# Macrophage Migration Inhibitory Factor Homolog: An Antibody Fv, Mutation by Mutation

The target is a macrophage migration inhibitory factor homolog from Pentapetalae.

Target sequence: MPCLYISTNINLDGVNIDPIFSQATTAVSTIIGKPEKFVMVILKGSVPISFEGNKEPAAYAEIVSMGGINSEVKRKLINTLGTILQSNLSIPRTRFFLKVFDTTVFRTKSKM

Starting antibody, heavy chain (HC) and light chain (LC), each numbered sequentially along the chain shown: VH: QVQLQQSRAELARPGASVKMSCKASGYTLSAPEVQWVKQRPGQALEWIGYININIKTTKNNQKFKDKATLTADKSSSTAYMQLSSLTSDDSAVYYCARLVATEEYWGQGTTLTVSS VL: DIVLTQSPAILSVTPGDSVSLSCRASQSIIDELHWYQQRSHESPRLLITYAMDLQSGIPSRFSGNGSGTDFTLNINSVETEDFGMYFCQQVFTYPYTFGGGTKLEIK

Co-folded model of the target and the binder:
């Protein structure tokens, strides 16, 4: 089950965030290759963020997935999610950070 | 479906001001950031800036800081650009563009002619 | 400001030829480069985002590659509808900037 958690300093009071949820859910589903019904998106606004010594628009996100992660997936995730946040919240792409966690567990067992 | 309609061609005298519009139809909340671009005949495109219709934030290319003023009307999903103190260098086609996820939509352009 | 230098300025080809258009940035822009096509008297048409991501509805004969400062747009087997101007744009930092363009014309 992929989980995307987004923190931003943009004040979301009175902002229609449903487009962000729908666009982000579709993007994660398509890029990682998991059904949309298993995608969780959490969006938190008005989070104090400092970067480059200032409080200009910014976002930090984490995505956790068991499997479906490689270098091409990571590239598509940051580009697509960055675009979604820019087009909806005008957050510059250079002020968007994404951490991707692949929680695939390697099972070591002597078997024969 | 997003469709961007820009205002009609403008003819203006030097020193005047003009205000042009860019209206989205269909999906008014899916792409609130509207970008503006200038293209003089036979020349490259120049980025003017953007306005976010929903949260009213703007960013201008410093080159156009005193030339172009970006405003918006959220209820009509319309972005506006006012060009002031017109000179012949302002004669160009002006485009608006909106980005929806990974797809970009362009208006048809508004031609401005500044002549004495 | 980041300067994008496109070469060649003019590329004369016949339909069926394969071509490569170059865009070079004055500093690294990672993969934050878009490619546009513009036919005479038309709005720009987005072809490629982020150096290599082909836009929906764009023919697969178009492809892009590169990162850092050197980027290439490839057109395999040029068709008559492909003639026109091609621009690159960096979206790495404000102000966004465009290259001067490459004109693809019929030989």

Every structure and every verdict on binding below comes from computation; none has been measured in a laboratory.

## HC p.Glu33Ser + LC p.Met52Glu

What happens if a heavy-chain acid becomes small while a light-chain nonpolar residue becomes acidic? HC Glu33, in CDR-H1, pairs backbone to backbone with target Ser87, packs against that residue and hydrogen-bonds to target Ser90. LC Met52, in CDR-L2, rests on target Arg75.

The candidate is much less likely to bind, by the model, and the starting design remains the baseline. No trustworthy placement emerges for either new side chain, so there are no new contacts to read. Serine is shorter than glutamate and uncharged, which may weaken the reach to Ser90, but the two mutations came together and the loss can't be divided between them.

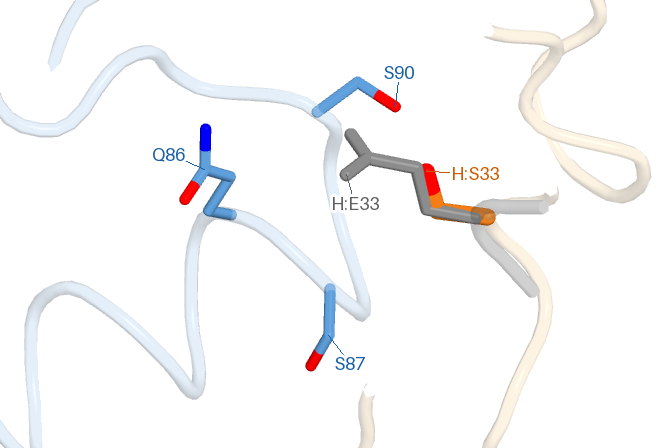
Close-up of HC p.Glu33Ser with target Gln86, Ser87 and Ser90, the old side chain in gray, the new one in orange and the target's residues in blue. Each close-up shows one of several predicted models, with close polar atoms joined by dashes; some don't hold up in repeat predictions, and the text doesn't count them.

## HC p.Leu29Met

Does it matter which nonpolar side chain sits at HC 29? This CDR-H1 leucine only grazes target Pro19, and methionine is similar in size and polarity.

The calculation sees no real difference, and the baseline stays. Met29 makes no lasting contact with the target. A residue that contributes so little probably has little to lose when it is exchanged for a similar one.

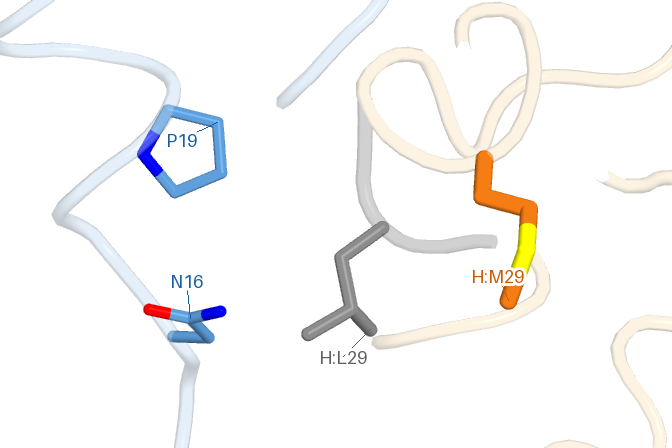
Close-up of HC p.Leu29Met with target Asn16 and Pro19.

## LC p.Glu32Leu

Would you give up a salt bridge? LC Glu32, in CDR-L1, packs against target Arg93 and pairs with its positive charge. Leucine can keep the packing but not the charge.

This candidate is more likely to bind, by the model, and becomes the new baseline. Leu32 still lies against Arg93. Elsewhere, LC Asp31 gains a salt bridge with target Arg75 and the backbone of LC Phe92 gains a hydrogen bond to target Thr94, while HC Thr102 no longer packs on target Thr80. Perhaps the nonpolar contact with Arg93 is worth more here than the charge pair, and the new light-chain contacts may help as well.

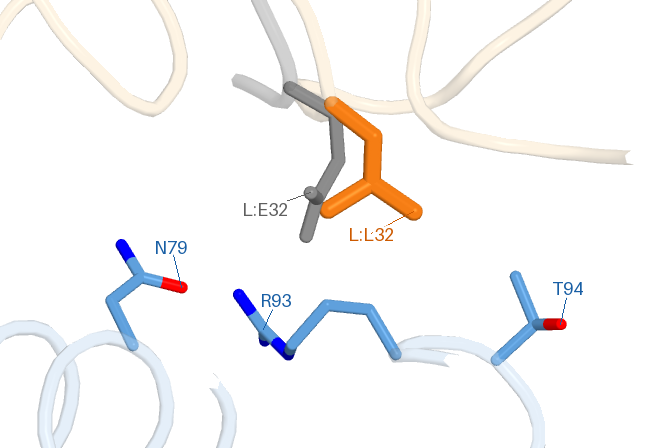
Close-up of LC p.Glu32Leu with target Asn79, Arg93 and Thr94.

## HC p.Asn52His + LC p.Asp31Tyr

Can two polar contact residues give way to aromatic rings? HC Asn52, in CDR-H2, uses its side chain to hydrogen-bond to the backbone of target Asn88 and also bonds to target Ser90. LC Asp31, in CDR-L1, now holds its salt bridge with target Arg75.

The calculation strongly disfavors the pair, so the baseline is unchanged. The model can't place either new residue with any confidence. Tyrosine has no negative charge to offer Arg75, and histidine is bulkier than asparagine; either change could hurt, and this test doesn't separate them.

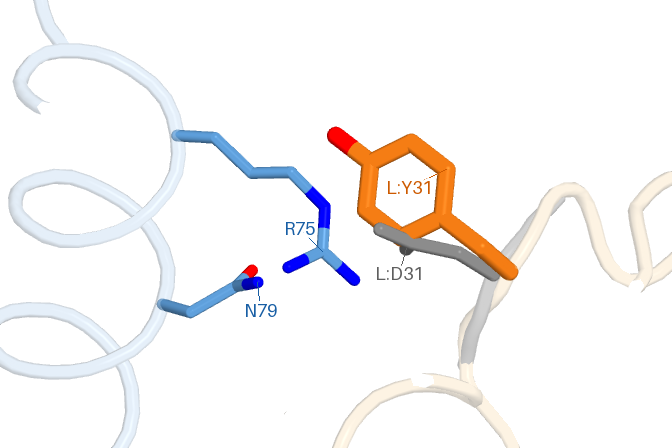
Close-up of LC p.Asp31Tyr, laid onto the earlier design's pose, with target Arg75 and Asn79.

## LC p.Asp53Glu

If the charge is kept, is the length free to change? LC Asp53, in CDR-L2, forms a salt bridge with target Arg75. Glutamate carries the same charge on a side chain one carbon longer.

By the model, the answer is a large drop: the candidate is much less likely to bind, and the baseline holds. No reliable pose is available to show where Glu53 goes. Since the charge is the same, the extra length is the likeliest culprit, though the contacts can't confirm it.

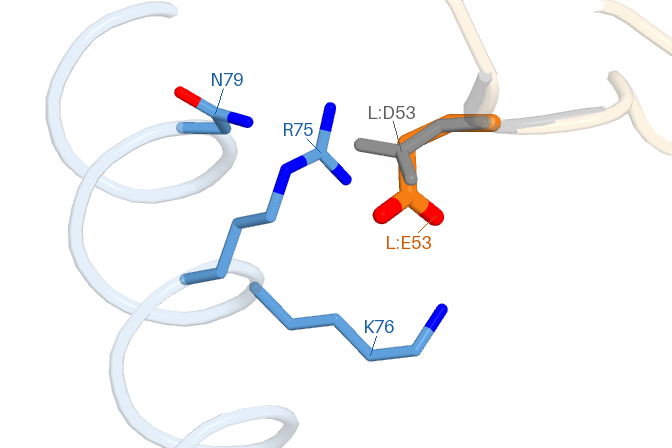
Close-up of LC p.Asp53Glu, laid onto the earlier design's pose, with target Arg75, Lys76 and Asn79.

## LC p.Met52Asp + LC p.Phe92Thr

What if two nonpolar light-chain residues both turn polar? LC Met52 packs on target Arg75. LC Phe92, in CDR-L3, packs on target Thr94 and hydrogen-bonds to it through its backbone.

The combination is strongly disfavored by the calculation and is not carried forward. Again the predicted pose is too uncertain to supply contacts. Both mutations remove nonpolar surface, which may be part of the cost, but neither can be blamed alone.

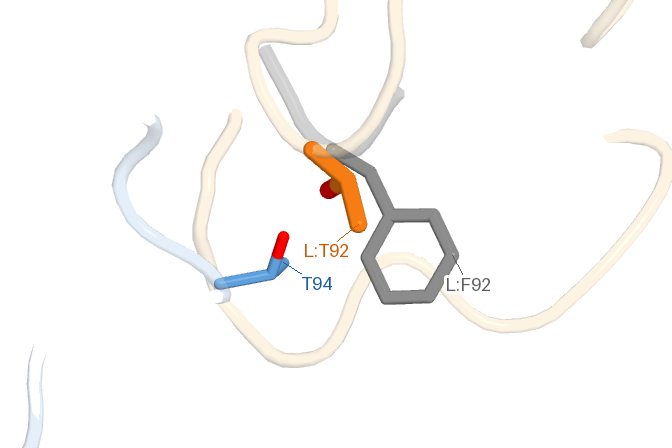
Close-up of LC p.Phe92Thr, laid onto the earlier design's pose, with target Thr94.

## HC p.Asn54Gln + LC p.Phe92Arg

Can a longer side chain make use of an idle position? HC Asn54, in CDR-H2, has no lasting contact with the target. LC Phe92, still the baseline residue, touches target Thr94 through both packing and its backbone.

Here the model finds binding more likely, and the double mutant becomes the baseline. Gln54 packs on target Val15 and Asn16 and hydrogen-bonds to the backbone of Asn16, while Arg92 keeps the packing on Thr94. HC Ala101 now packs on target Gln23, but HC Glu33 loses its packing on Ser90 and LC Asp31 its salt bridge with Arg75. The extra reach of glutamine plausibly helps, yet the gain belongs to the pair.

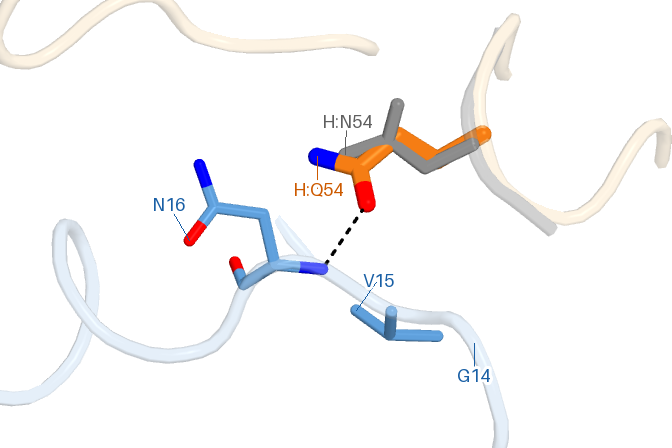
Close-up of HC p.Asn54Gln with target Gly14, Val15 and Asn16.

## LC p.Ile30Arg

Would a positive charge find a partner from LC 30? This CDR-L1 isoleucine has no lasting target contact.

The prediction barely moves, and the baseline stays. Arg30 ends up near target Arg93, a residue of the same charge. LC Asp31 regains its salt bridge with target Arg75, but LC Tyr50 stops packing on Arg93. Gains and losses may roughly cancel, with like charges offering no obvious benefit.

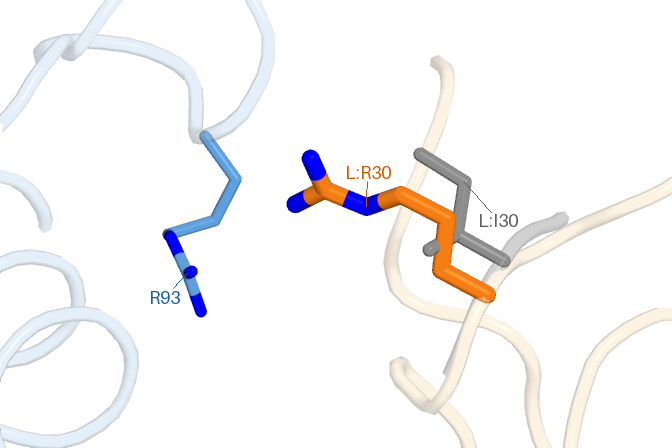
Close-up of LC p.Ile30Arg with target Arg93.

## HC p.Leu29Ala + HC p.Pro32Thr

Can CDR-H1 swap packing for hydrogen bonds? HC Leu29 grazes target Pro19, Ser22 and Gln23, while HC Pro32 packs on target Asn88.

The calculation puts this candidate level with the baseline, which is kept. Ala29 has no lasting contact. Thr32 hydrogen-bonds through its side chain to the backbones of Ser87 and Asn88, and HC Asn52 adds packing on Ser90. The new polar contacts may simply replace what proline's packing supplied, so more hydrogen bonds need not mean a better prediction.

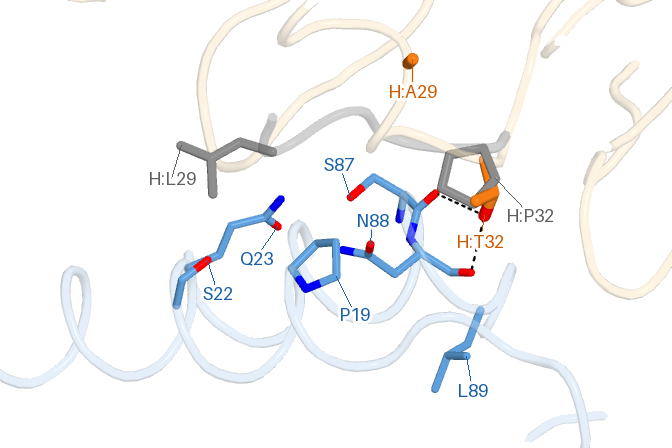
Close-up of HC p.Pro32Thr and HC p.Leu29Ala with target Pro19, Ser22, Gln23, Ser87, Asn88 and Leu89.

## HC p.Leu99Gln + LC p.Arg92Lys

What if one nonpolar contact turns polar while one positive charge replaces another? HC Leu99, in CDR-H3, packs on target Thr83. LC Arg92 packs on target Thr94.

The pair is favored by the calculation and becomes the new baseline. Gln99 still packs on Thr83, whereas Lys92 now only brushes Thr94. These contacts don't explain the improvement. A polar side chain may suit the neighborhood of a threonine, but the two mutations aren't tested apart.

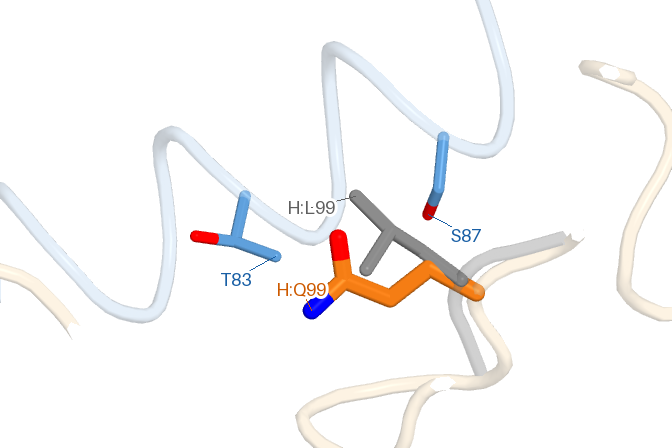
Close-up of HC p.Leu99Gln with target Thr83 and Ser87.

## LC p.Ile30Arg, on the new baseline

Does the arginine at LC 30 fare differently now that its surroundings have changed? Ile30 still has no lasting contact with the target.

Once more the model predicts no meaningful change, and the baseline stands. Arg30 touches target Arg93 only lightly, although LC Tyr50 gains a hydrogen bond to that residue. Two positive charges side by side are unlikely to attract each other, which fits the lack of benefit.

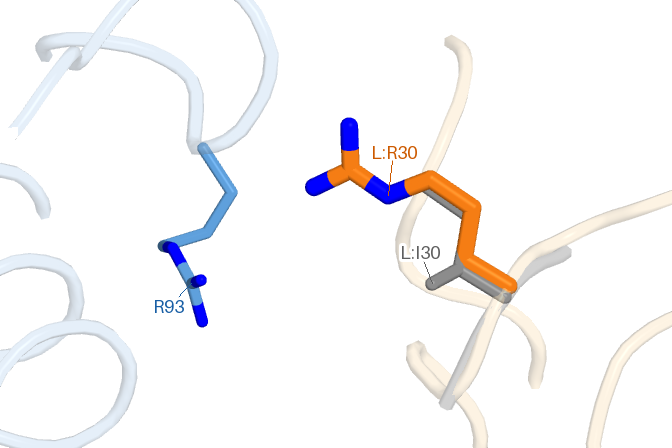
Close-up of LC p.Ile30Arg with target Arg93.

## HC p.Asn52Arg

Could a large, charged side chain do the work of HC Asn52? The asparagine hydrogen-bonds to the backbone of target Asn88 and to target Ser90.

The model's verdict is a steep fall in the likelihood of binding, and the baseline is retained. Arg52 packs on Ser90 but makes neither of the old hydrogen bonds. The damage spreads to HC Glu33, which loses its packing on target Gln86, its backbone pairing with Ser87 and its hydrogen bond to Ser90. Arginine is probably too large for this spot.

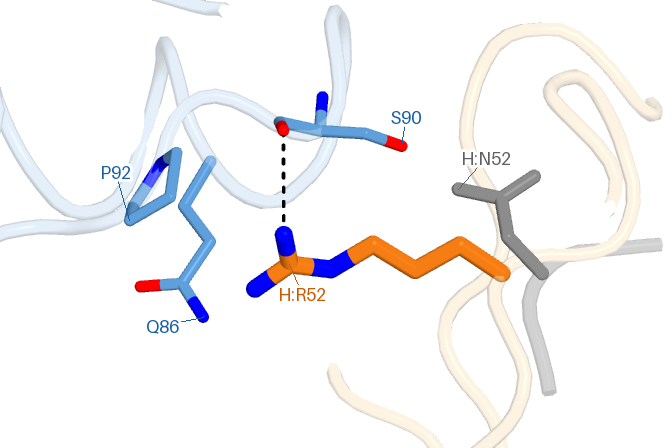
Close-up of HC p.Asn52Arg, with the old binder laid onto the new pose, and target Gln86, Ser90 and Pro92.

## HC p.Leu29Tyr + LC p.Asp53Leu

What if the LC 53 acid gives way to a nonpolar residue, while HC 29 takes an aromatic one? HC Leu29 only grazes target Pro19. LC Asp53 has a salt bridge with target Arg75, but also sits near target Glu72, which shares its charge.

The candidate is less likely to bind, by the model, and the baseline remains. Tyr29 finds no lasting contact. Leu53 packs on target Lys76, LC Asp31 packs on Arg75, and the backbone of LC Tyr50 hydrogen-bonds to Arg75. Those gains apparently don't make up for the lost salt bridge, though the paired mutation leaves some doubt.

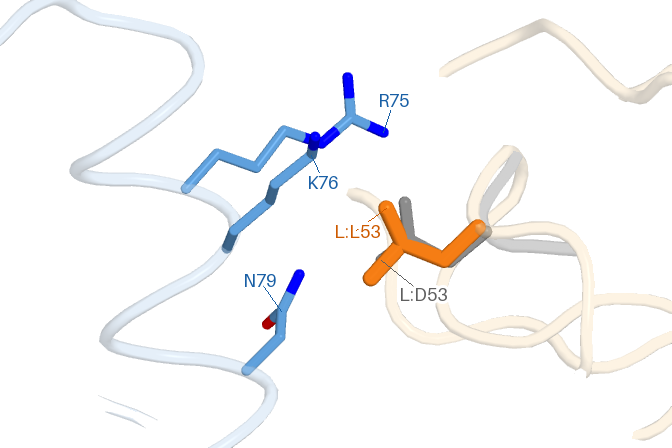
Close-up of LC p.Asp53Leu with target Arg75, Lys76 and Asn79.

## HC p.Lys56Asn + HC p.Glu104Met

Do charges away from the contacts matter? HC Lys56, in CDR-H2, and HC Glu104, in CDR-H3, both lack lasting contact with the target.

The calculation neither favors nor disfavors their removal, and the baseline is kept. Asn56 and Met104 make no lasting contacts either. The backbone of HC Gln99 gains a hydrogen bond to target Ser87, without a visible benefit to the prediction. Side chains this detached probably have little direct influence.

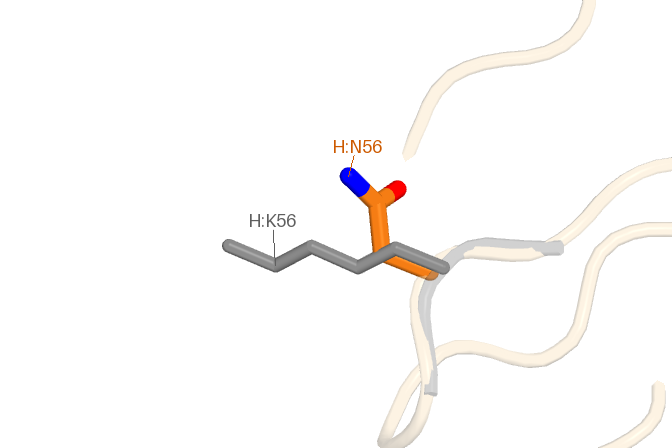
Close-up of HC p.Lys56Asn, with no target residue close enough to be drawn.

## HC p.Lys56Asn + LC p.Ile30Arg

Might two mutations at quiet positions achieve something together? Neither HC Lys56 nor LC Ile30 has a lasting target contact in the baseline.

By the model, binding is about as likely as before, so nothing is carried forward. Asn56 remains out of contact, Arg30 lightly touches target Arg93 and Thr94, and LC Tyr50 gains a hydrogen bond to Arg93. As before, arginine beside arginine offers no clear attraction.

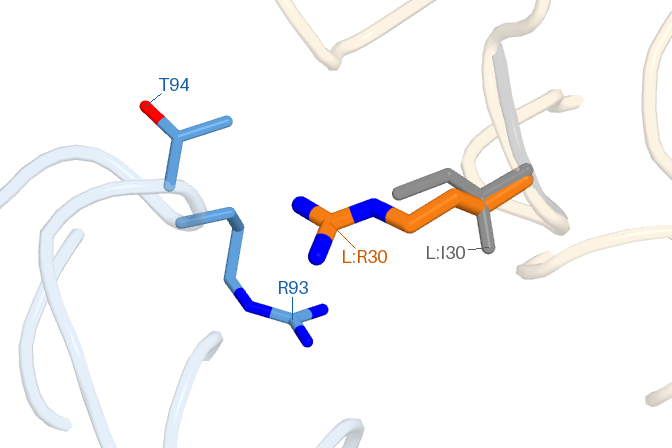
Close-up of LC p.Ile30Arg with target Arg93 and Thr94.

## HC p.Glu33Ile + LC p.Lys92Leu

Can nonpolar packing stand in for polar contacts at HC 33? Glu33 packs on target Gln86 and Ser87, pairs with Ser87 backbone to backbone, and hydrogen-bonds to Ser90. LC Lys92 just brushes target Thr94.

The calculation disfavors this candidate heavily, and the baseline survives. Ile33 packs on Ser87 and Ser90 but forms no hydrogen bond to them. Leu92 packs more firmly on Thr94, while LC Tyr96 loses its hydrogen bond to target Gln86. Isoleucine can't replace glutamate's polar contact with Ser90, a likely part of the loss, though LC 92 changed too.

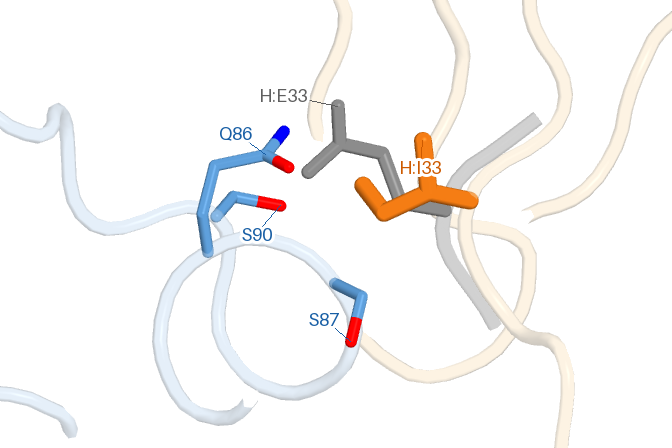
Close-up of HC p.Glu33Ile with target Gln86, Ser87 and Ser90.

## LC p.Leu32Ile + LC p.Tyr96Arg

How exact must these two light-chain residues be? LC Leu32 lightly touches target Asn79, Arg93 and Thr94. LC Tyr96, in CDR-L3, hydrogen-bonds to target Gln86.

The prediction stays essentially level, and so does the baseline. Ile32 packs on Arg93, Arg96 keeps a hydrogen bond to Gln86, and HC Glu33 gains packing on Ser90. Each replacement preserves the general character of the old contact, which may be why the exchange is tolerated.

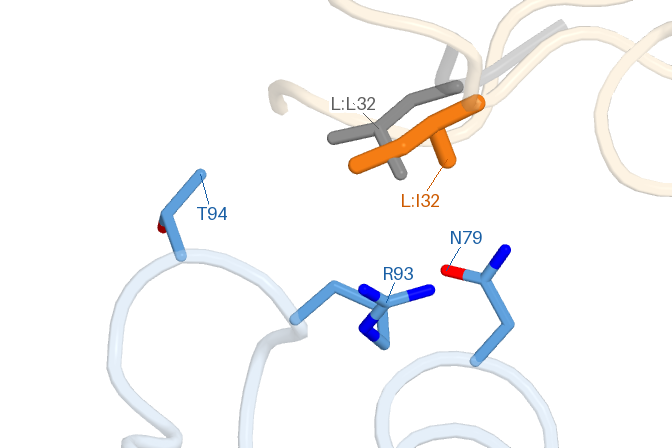
Close-up of LC p.Leu32Ile with target Asn79, Arg93 and Thr94.

## The design that stands

The best candidate is the baseline set by HC p.Leu99Gln + LC p.Arg92Lys. Relative to the start, it carries HC p.Asn54Gln, HC p.Leu99Gln, LC p.Glu32Leu and LC p.Phe92Lys, and the model considers it much more likely to bind.

Final sequence: VH: QVQLQQSRAELARPGASVKMSCKASGYTLSAPEVQWVKQRPGQALEWIGYINIQIKTTKNNQKFKDKATLTADKSSSTAYMQLSSLTSDDSAVYYCARQVATEEYWGQGTTLTVSS VL: DIVLTQSPAILSVTPGDSVSLSCRASQSIIDLLHWYQQRSHESPRLLITYAMDLQSGIPSRFSGNGSGTDFTLNINSVETEDFGMYFCQQVKTYPYTFGGGTKLEIK

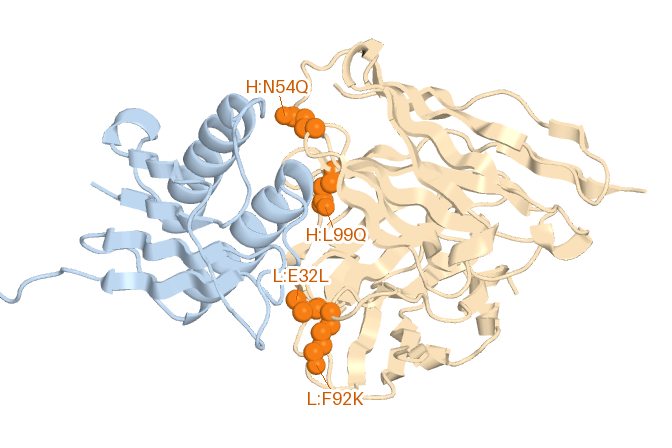
The whole final complex, with the target in pale blue, the binder in pale orange and the side chains that differ from the start as orange spheres.

## What this target wants from a binder

Which positions carry the interface? On the heavy chain, the predictions favor keeping Asn52, a compact polar residue that reaches the backbone of target Asn88 and also Ser90. Arginine there is strongly disfavored on its own, and histidine fails in a pair. Glu33 also looks important for its contacts with Ser87 and Ser90, since serine and isoleucine both fail, though each came with a second mutation.

On the light chain, position 53 wants a short acid facing Arg75. Glutamate fails alone, and leucine does worse in a pair. Position 32 favors a nonpolar side chain against Arg93: leucine beats glutamate, and isoleucine appears tolerated. Met52 is best left nonpolar, as both acids tried there accompany large losses, again in pairs.

Where is there room to improve? Glutamine at HC 54 reaches Val15 and Asn16, and glutamine at HC 99 retains contact with Thr83, but both arrived alongside changes at LC 92, so their separate worth is unknown. HC 29 and HC 56 appear permissive, and arginine at LC 30 repeatedly brings no gain beside Arg93. The predictions favor protecting the compact polar contacts and the short acid, and avoiding bulk at HC 52 or added length at LC 53.